The site on this target, a Phage-Barnase-EndoU-ColicinE5/D-RelE like nuclease 3 domain-containing protein from Acinetobacter, poses a mixed chemical problem. Hydrophobic side chains lie among charged ones and exposed backbone, so a binder has to cover nonpolar surface without stranding polar groups. The binder is a 121-residue nanobody, numbered sequentially rather than by an antibody scheme. All structures and binding outcomes here are computed, not measured.

Target sequence: MTTINNSENLIEKVGGIDRAIALEAMLQKHAVPEGWKISIINGMWHRSSVGFTHSDLRTAISEHDEFKVGDLVVHPKFDNKKIYEIIKIKGDLFTVFYDRNSHSFRSDLRHATPSEIKAGHRLEAERHG

Starting nanobody: QVQLVETGGGLVQPGGSLRLSCTASGFNFILFRMHWVRQAPGKGLEWLSSIRQLSGYPSYADSVKGRFTISRDNAKNTLYLQMNSLQPDDTAVYFCARQAYGSRSGELDYWGQGTQVTVSS

At the start, the binder's Leu31, Phe32 and Tyr101 gather around target Ile117, and its Asn28 hydrogen-bonds to the backbone there. Binder residues 52 to 55, in CDR2, meet the strands bearing target Gly70, Glu85 and Phe97.

## Mutant 1: Leu54Phe

The modeled complex suggests that phenylalanine in place of Leu54 greatly loosens binding versus the starting design. This CDR2 leucine rests against target Tyr84, Glu85 and Phe97. The mutant cannot be placed reliably, perhaps because the rigid ring does not fit there.

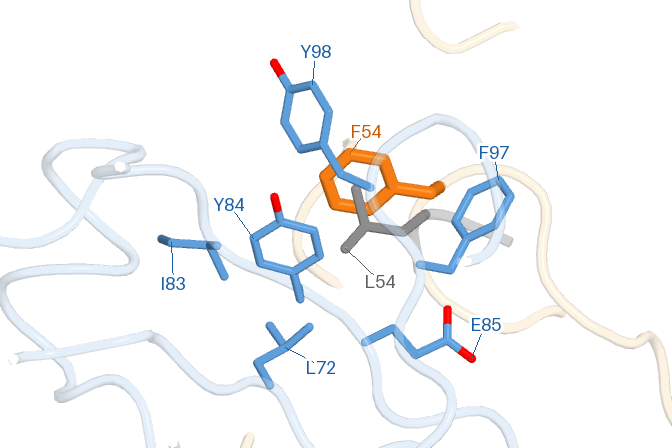
Phenylalanine (orange) in place of Leu54 (gray), overlaid on the earlier pose, with target Tyr84, Glu85 and Phe97 in blue. Here and below, any dashes link polar atoms that lie close in one sampled model; a bond that most other predictions lack is treated as absent in the text.

## Mutant 2: Leu54Ile

Carrying isoleucine in place of Leu54, the binder is predicted to bind less well than the running best. Isoleucine keeps leucine's three target neighbors and adds Leu72 and Tyr98, but the pose shifts. Touching more residues need not mean a better fit.

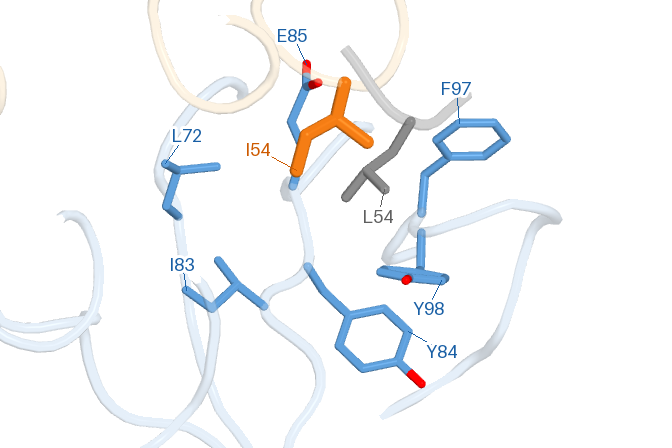
Isoleucine in place of Leu54, with target Leu72, Tyr84, Glu85, Phe97 and Tyr98.

## Mutant 3: Leu54Val

Predicted binding change for valine in place of Leu54: a large decrease. No dependable pose emerges. Valine branches next to the backbone, as isoleucine does, and is also shorter, so it may fail to reach the target's aromatic rings.

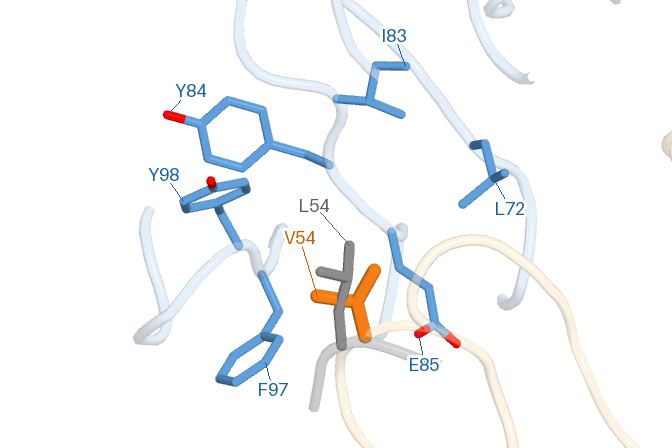
Valine in place of Leu54, with target Tyr84, Glu85 and Phe97.

## Mutant 4: Ser55Phe

Modeling suggests that phenylalanine in place of Ser55 sharply weakens binding. This CDR2 serine hydrogen-bonds to target Glu85 through both backbone and side chain, and touches target Phe97. Phenylalanine removes the hydroxyl and adds bulk, either of which could explain why the mutant's placement becomes uncertain.

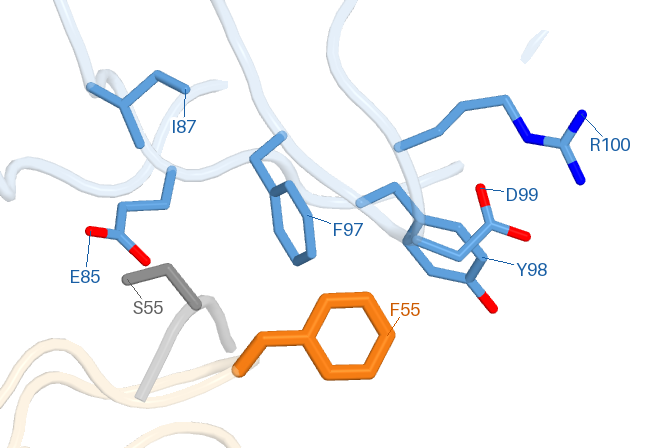
Phenylalanine in place of Ser55, overlaid on the earlier pose, with target Glu85, Ile87 and Phe97.

## Mutant 5: Ala100Val

With valine in place of Ala100, predicted binding improves, and this mutant becomes the running best. Neither residue holds a lasting target contact from this CDR3 position. The pose shifts, however: binder Arg104 now lies against target Lys68 and forms a salt bridge with target Asp71, while binder Ser55 leaves target Phe97. The benefit is probably indirect, through how the loop sits.

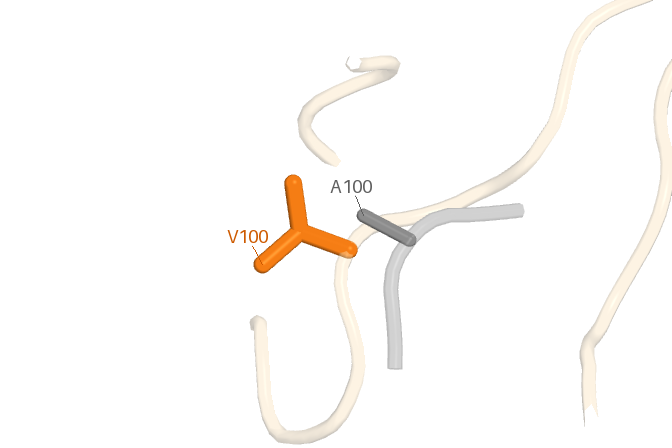
Valine in place of Ala100, with no target residue near enough to draw.

## Mutant 6: Arg52Met

Predicted binding change for methionine in place of Arg52: an increase, so the mutation is carried forward with Val100. This CDR2 position trades a salt bridge with target Glu85 for packing against target Gly70 and Glu85, and the backbone of binder Leu54 gains a hydrogen bond to that glutamate. A flexible, neutral side chain may let the loop settle better than the ion pair does.

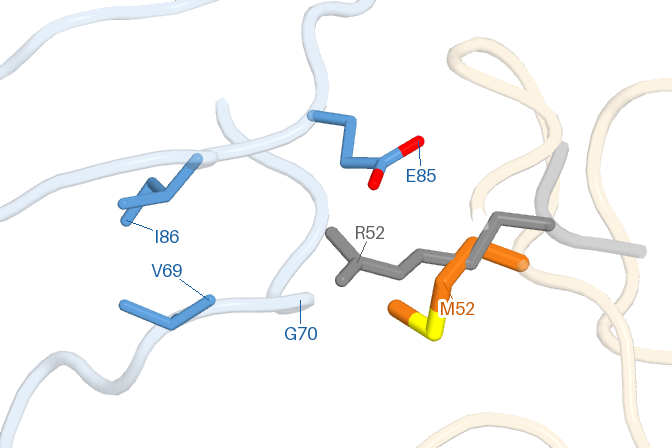
Methionine in place of Arg52, with target Gly70 and Glu85.

## Mutant 7: Arg33His

The model suggests that histidine in place of Arg33 greatly loosens binding. In the running best, this CDR1 arginine lies against target Gly70 and hydrogen-bonds to its backbone. Histidine is probably too short to do the same, and the mutant finds no trustworthy pose.

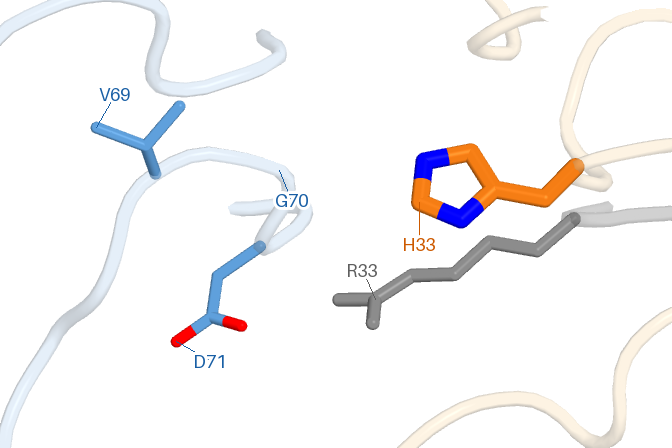
Histidine in place of Arg33, with target Val69, Gly70 and Asp71.

## Mutant 8: Arg33Gly

Carrying glycine in place of Arg33, the binder is severely impaired in predicted binding. The contact with target Gly70 disappears, as do the hydrogen bonds from binder Asn28 to target Lys118 and from binder Leu54 to target Glu85. The arginine seems to steady contacts beyond its own.

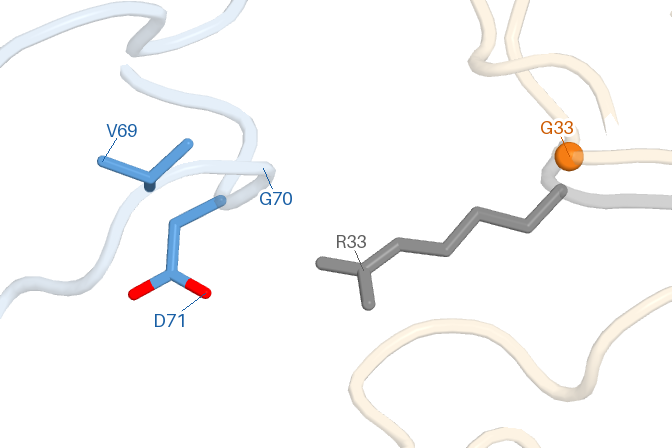
Glycine in place of Arg33, with target Val69, Gly70 and Asp71.

## Mutant 9: Arg33Ser

Expected binding change for serine in place of Arg33: a large decrease. Target Gly70 again loses this partner, binder Leu54 loses its backbone hydrogen bond, and binder Arg104 sits near the like charge of target Lys68. A short hydrogen-bond donor apparently cannot replace arginine's reach.

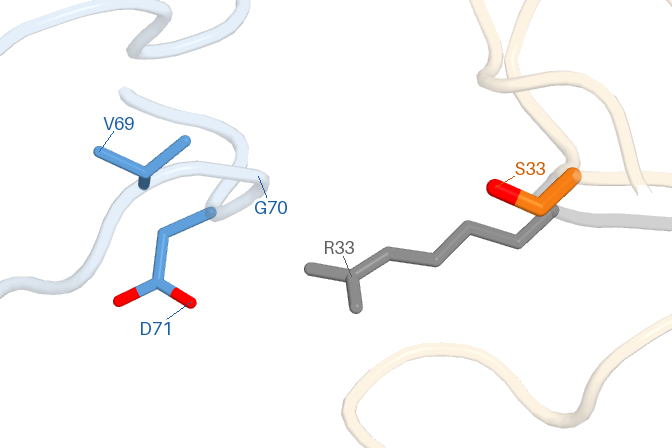
Serine in place of Arg33, with target Val69, Gly70 and Asp71.

## Mutant 10: Tyr101Phe

The modeled complex suggests that phenylalanine in place of Tyr101 makes binding much weaker. This CDR3 tyrosine nestles among target Leu72, Ala112, Pro114 and Ile117 and hydrogen-bonds to the Ala112 backbone. Phenylalanine keeps most of the packing, exchanging target Ala112 for Thr113, but loses the bond, and binder Arg104 nears the positive charge of target Lys68. The hydroxyl likely anchors the ring.

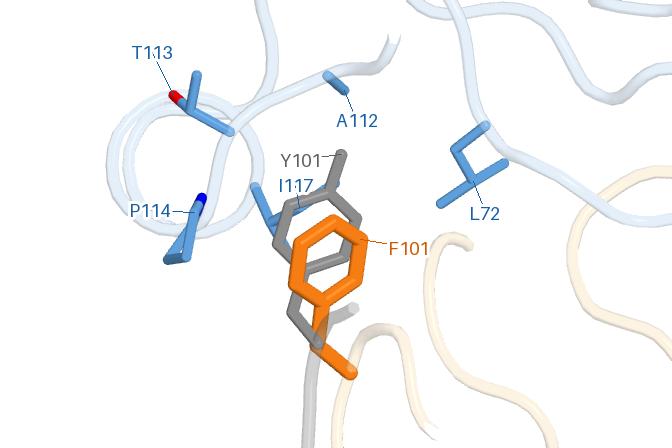
Phenylalanine in place of Tyr101, with target Leu72, Ala112, Pro114 and Ile117.

## Mutant 11: Ile30Arg

With arginine in place of Ile30, the binder is predicted to bind more tightly, and the mutation joins the running best. Isoleucine makes no persistent target contact from this CDR1 position, whereas arginine hydrogen-bonds to the backbone of target Gly120. Its length appears to add an attachment without costing an existing one.

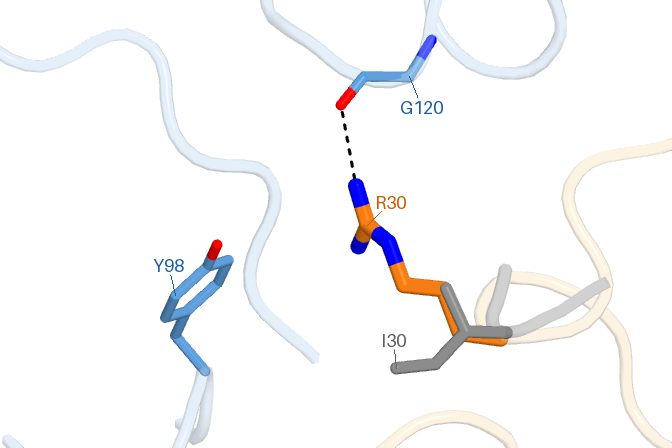
Arginine in place of Ile30, with target Tyr98 and Gly120.

## Mutant 12: Gly106Ala

Computed binding change for alanine in place of Gly106: essentially none, so glycine stays. This CDR3 glycine only grazes target Thr2 and Ile4, and alanine holds no contact. Binder Arg104 loses its packing with target Glu8, while binder Glu107 escapes the like charge of target Glu12. These effects may offset each other.

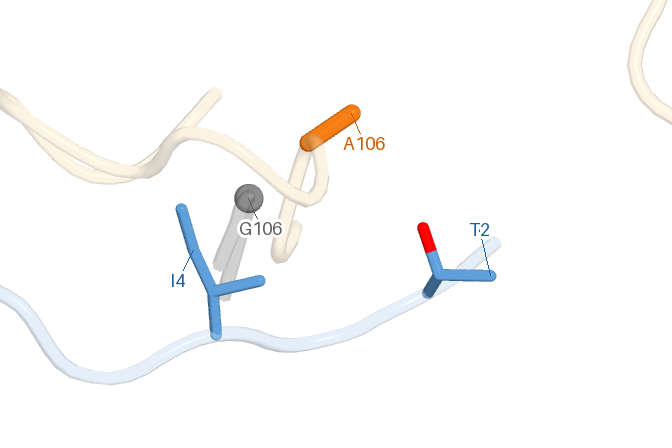
Alanine in place of Gly106, with target Thr2 and Ile4.

## Mutant 13: Tyr101Trp

Modeling suggests that tryptophan in place of Tyr101 loosens binding versus the running best. The larger ring covers target Ala112, Thr113, Pro114 and Ile117, but gives up target Leu72 and the backbone hydrogen bond. Like charges meet at binder Arg104 and target Lys68, and part at binder Glu107 and target Glu12. Extra aromatic surface seems an incomplete substitute for tyrosine's hydroxyl.

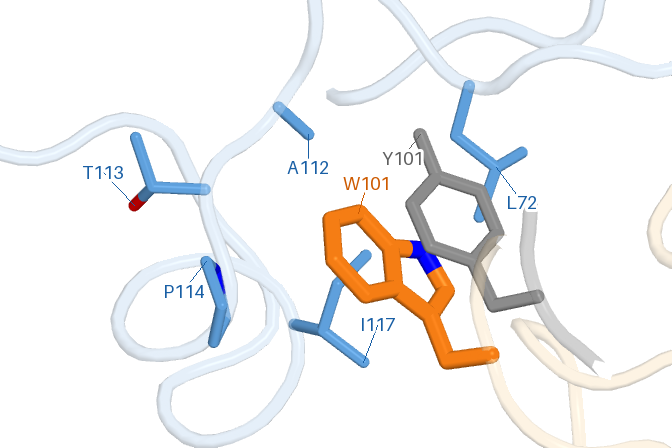
Tryptophan in place of Tyr101, with target Leu72, Ala112, Pro114 and Ile117.

## Mutant 14: Val100Arg

Carrying arginine in place of Val100, the binder is about unchanged in predicted binding, and valine stays. Arginine forms a salt bridge with target Glu8, where valine has no partner. The cost of desolvating and ordering the long side chain may cancel that gain.

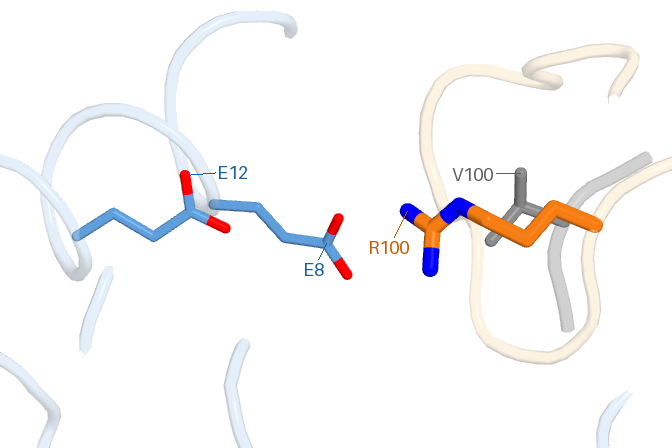
Arginine in place of Val100, with target Glu8 and Glu12.

## Mutant 15: Tyr101Lys

Predicted binding change for lysine in place of Tyr101: a large decrease. Lysine still touches target Leu72 and Ile117 but loses Ala112 and Pro114, along with the hydrogen bond. The salt bridge from binder Arg104 to target Asp71 also breaks, although binder Glu107 is no longer near target Glu12. A thin chain probably fills the ring's space poorly.

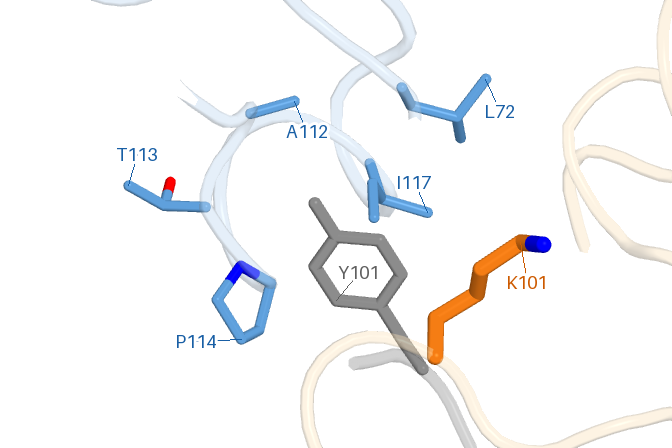
Lysine in place of Tyr101, with target Leu72, Ala112, Pro114 and Ile117.

## Mutant 16: Gly106Val

The modeled complex suggests that valine in place of Gly106 leaves binding about the same, and it is not kept. As with alanine, the faint contact with target Thr2 and Ile4 goes, and binder Arg104 and Glu107 part from target Glu8 and Glu12, respectively. The position appears to tolerate modest bulk.

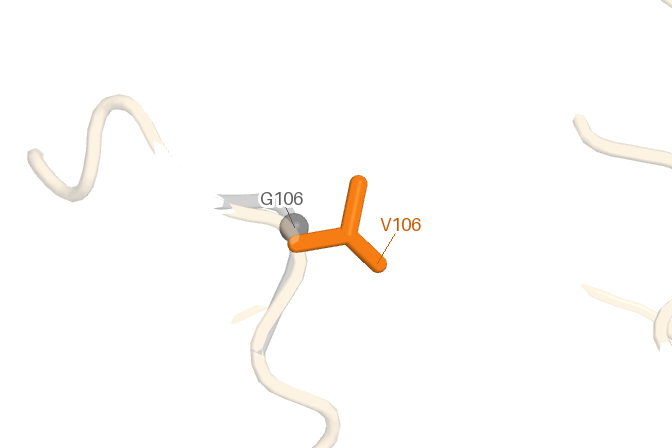
Valine in place of Gly106, with the old binder overlaid on the new pose and no target residue near enough to draw.

## Mutant 17: Leu54His

With histidine in place of Leu54, the binder is expected to bind far less well. Leucine now combines its packing with a backbone hydrogen bond to target Glu85, while the mutant has no reliable pose. A polar ring presumably matches neither the shape nor the largely nonpolar character of this patch.

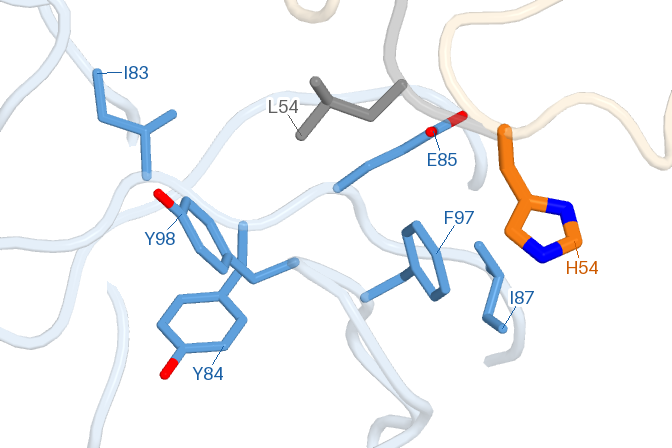
Histidine in place of Leu54, with target Tyr84, Glu85 and Phe97.

## Mutant 18: Tyr101Arg

Computed binding change for arginine in place of Tyr101: a large decrease. The complex is too uncertain to read new contacts from. As with lysine, a flexible cation probably suits the nonpolar surface of target Leu72, Pro114 and Ile117 poorly.

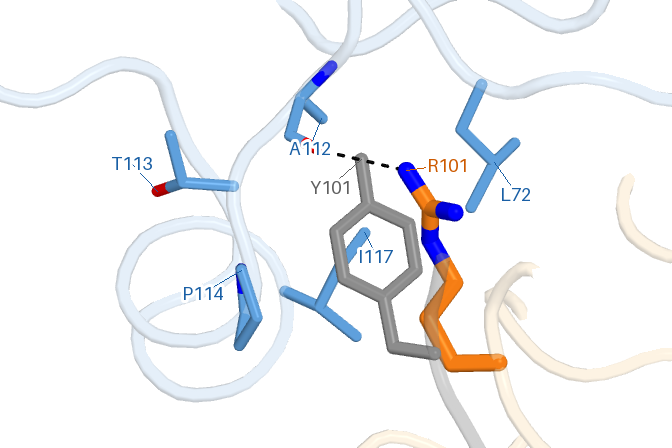
Arginine in place of Tyr101, with target Leu72, Ala112, Pro114 and Ile117.

## What this target wants

The overall best is mutant 11, with arginine in place of Ile30, methionine in place of Arg52 and valine in place of Ala100. It is predicted to bind far better than the start, and its interface is modeled with confidence.

Final nanobody: QVQLVETGGGLVQPGGSLRLSCTASGFNFRLFRMHWVRQAPGKGLEWLSSIMQLSGYPSYADSVKGRFTISRDNAKNTLYLQMNSLQPDDTAVYFCARQVYGSRSGELDYWGQGTQVTVSS

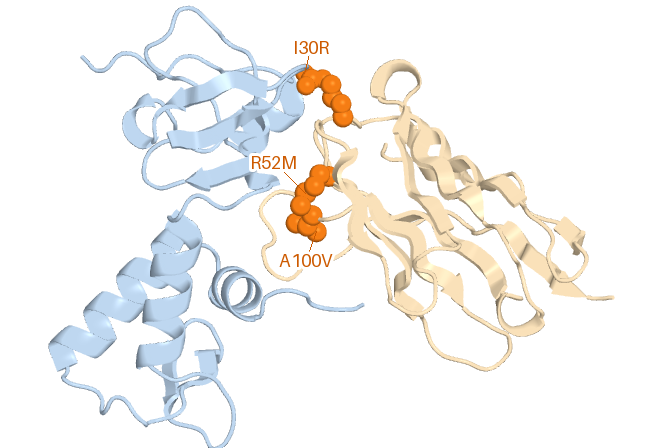
The whole final complex, with the target pale blue, the binder pale orange, and binder Arg30, Met52 and Val100 as orange spheres.

The predictions favor a binder built around Leu54, Tyr101 and Arg33, where every replacement tried does worse. Position 54 needs leucine's particular shape against target Tyr84, Glu85 and Phe97. Position 101 needs both a ring for the nonpolar patch and a hydroxyl for the backbone of target Ala112. Position 33 needs a long donor that reaches target Gly70. Small, polar Ser55 suits target Glu85, though only one alternative is tested.

Around that core, the predictions favor arginine at binder position 30 to reach target Gly120, methionine over arginine at 52, and valine over alanine at 100, in a pose that pairs binder Arg104 with target Asp71. Arginine does about as well at 100, and position 106 accepts alanine or valine. The changes to avoid are rings or beta-branching at 54, a bulky ring at 55, shorter side chains at 33, and cations or the other aromatics tried at 101. A salt bridge alone is no assurance of tighter predicted binding on this site, where close fit and hydrogen bonds to the target's backbone appear to count for more.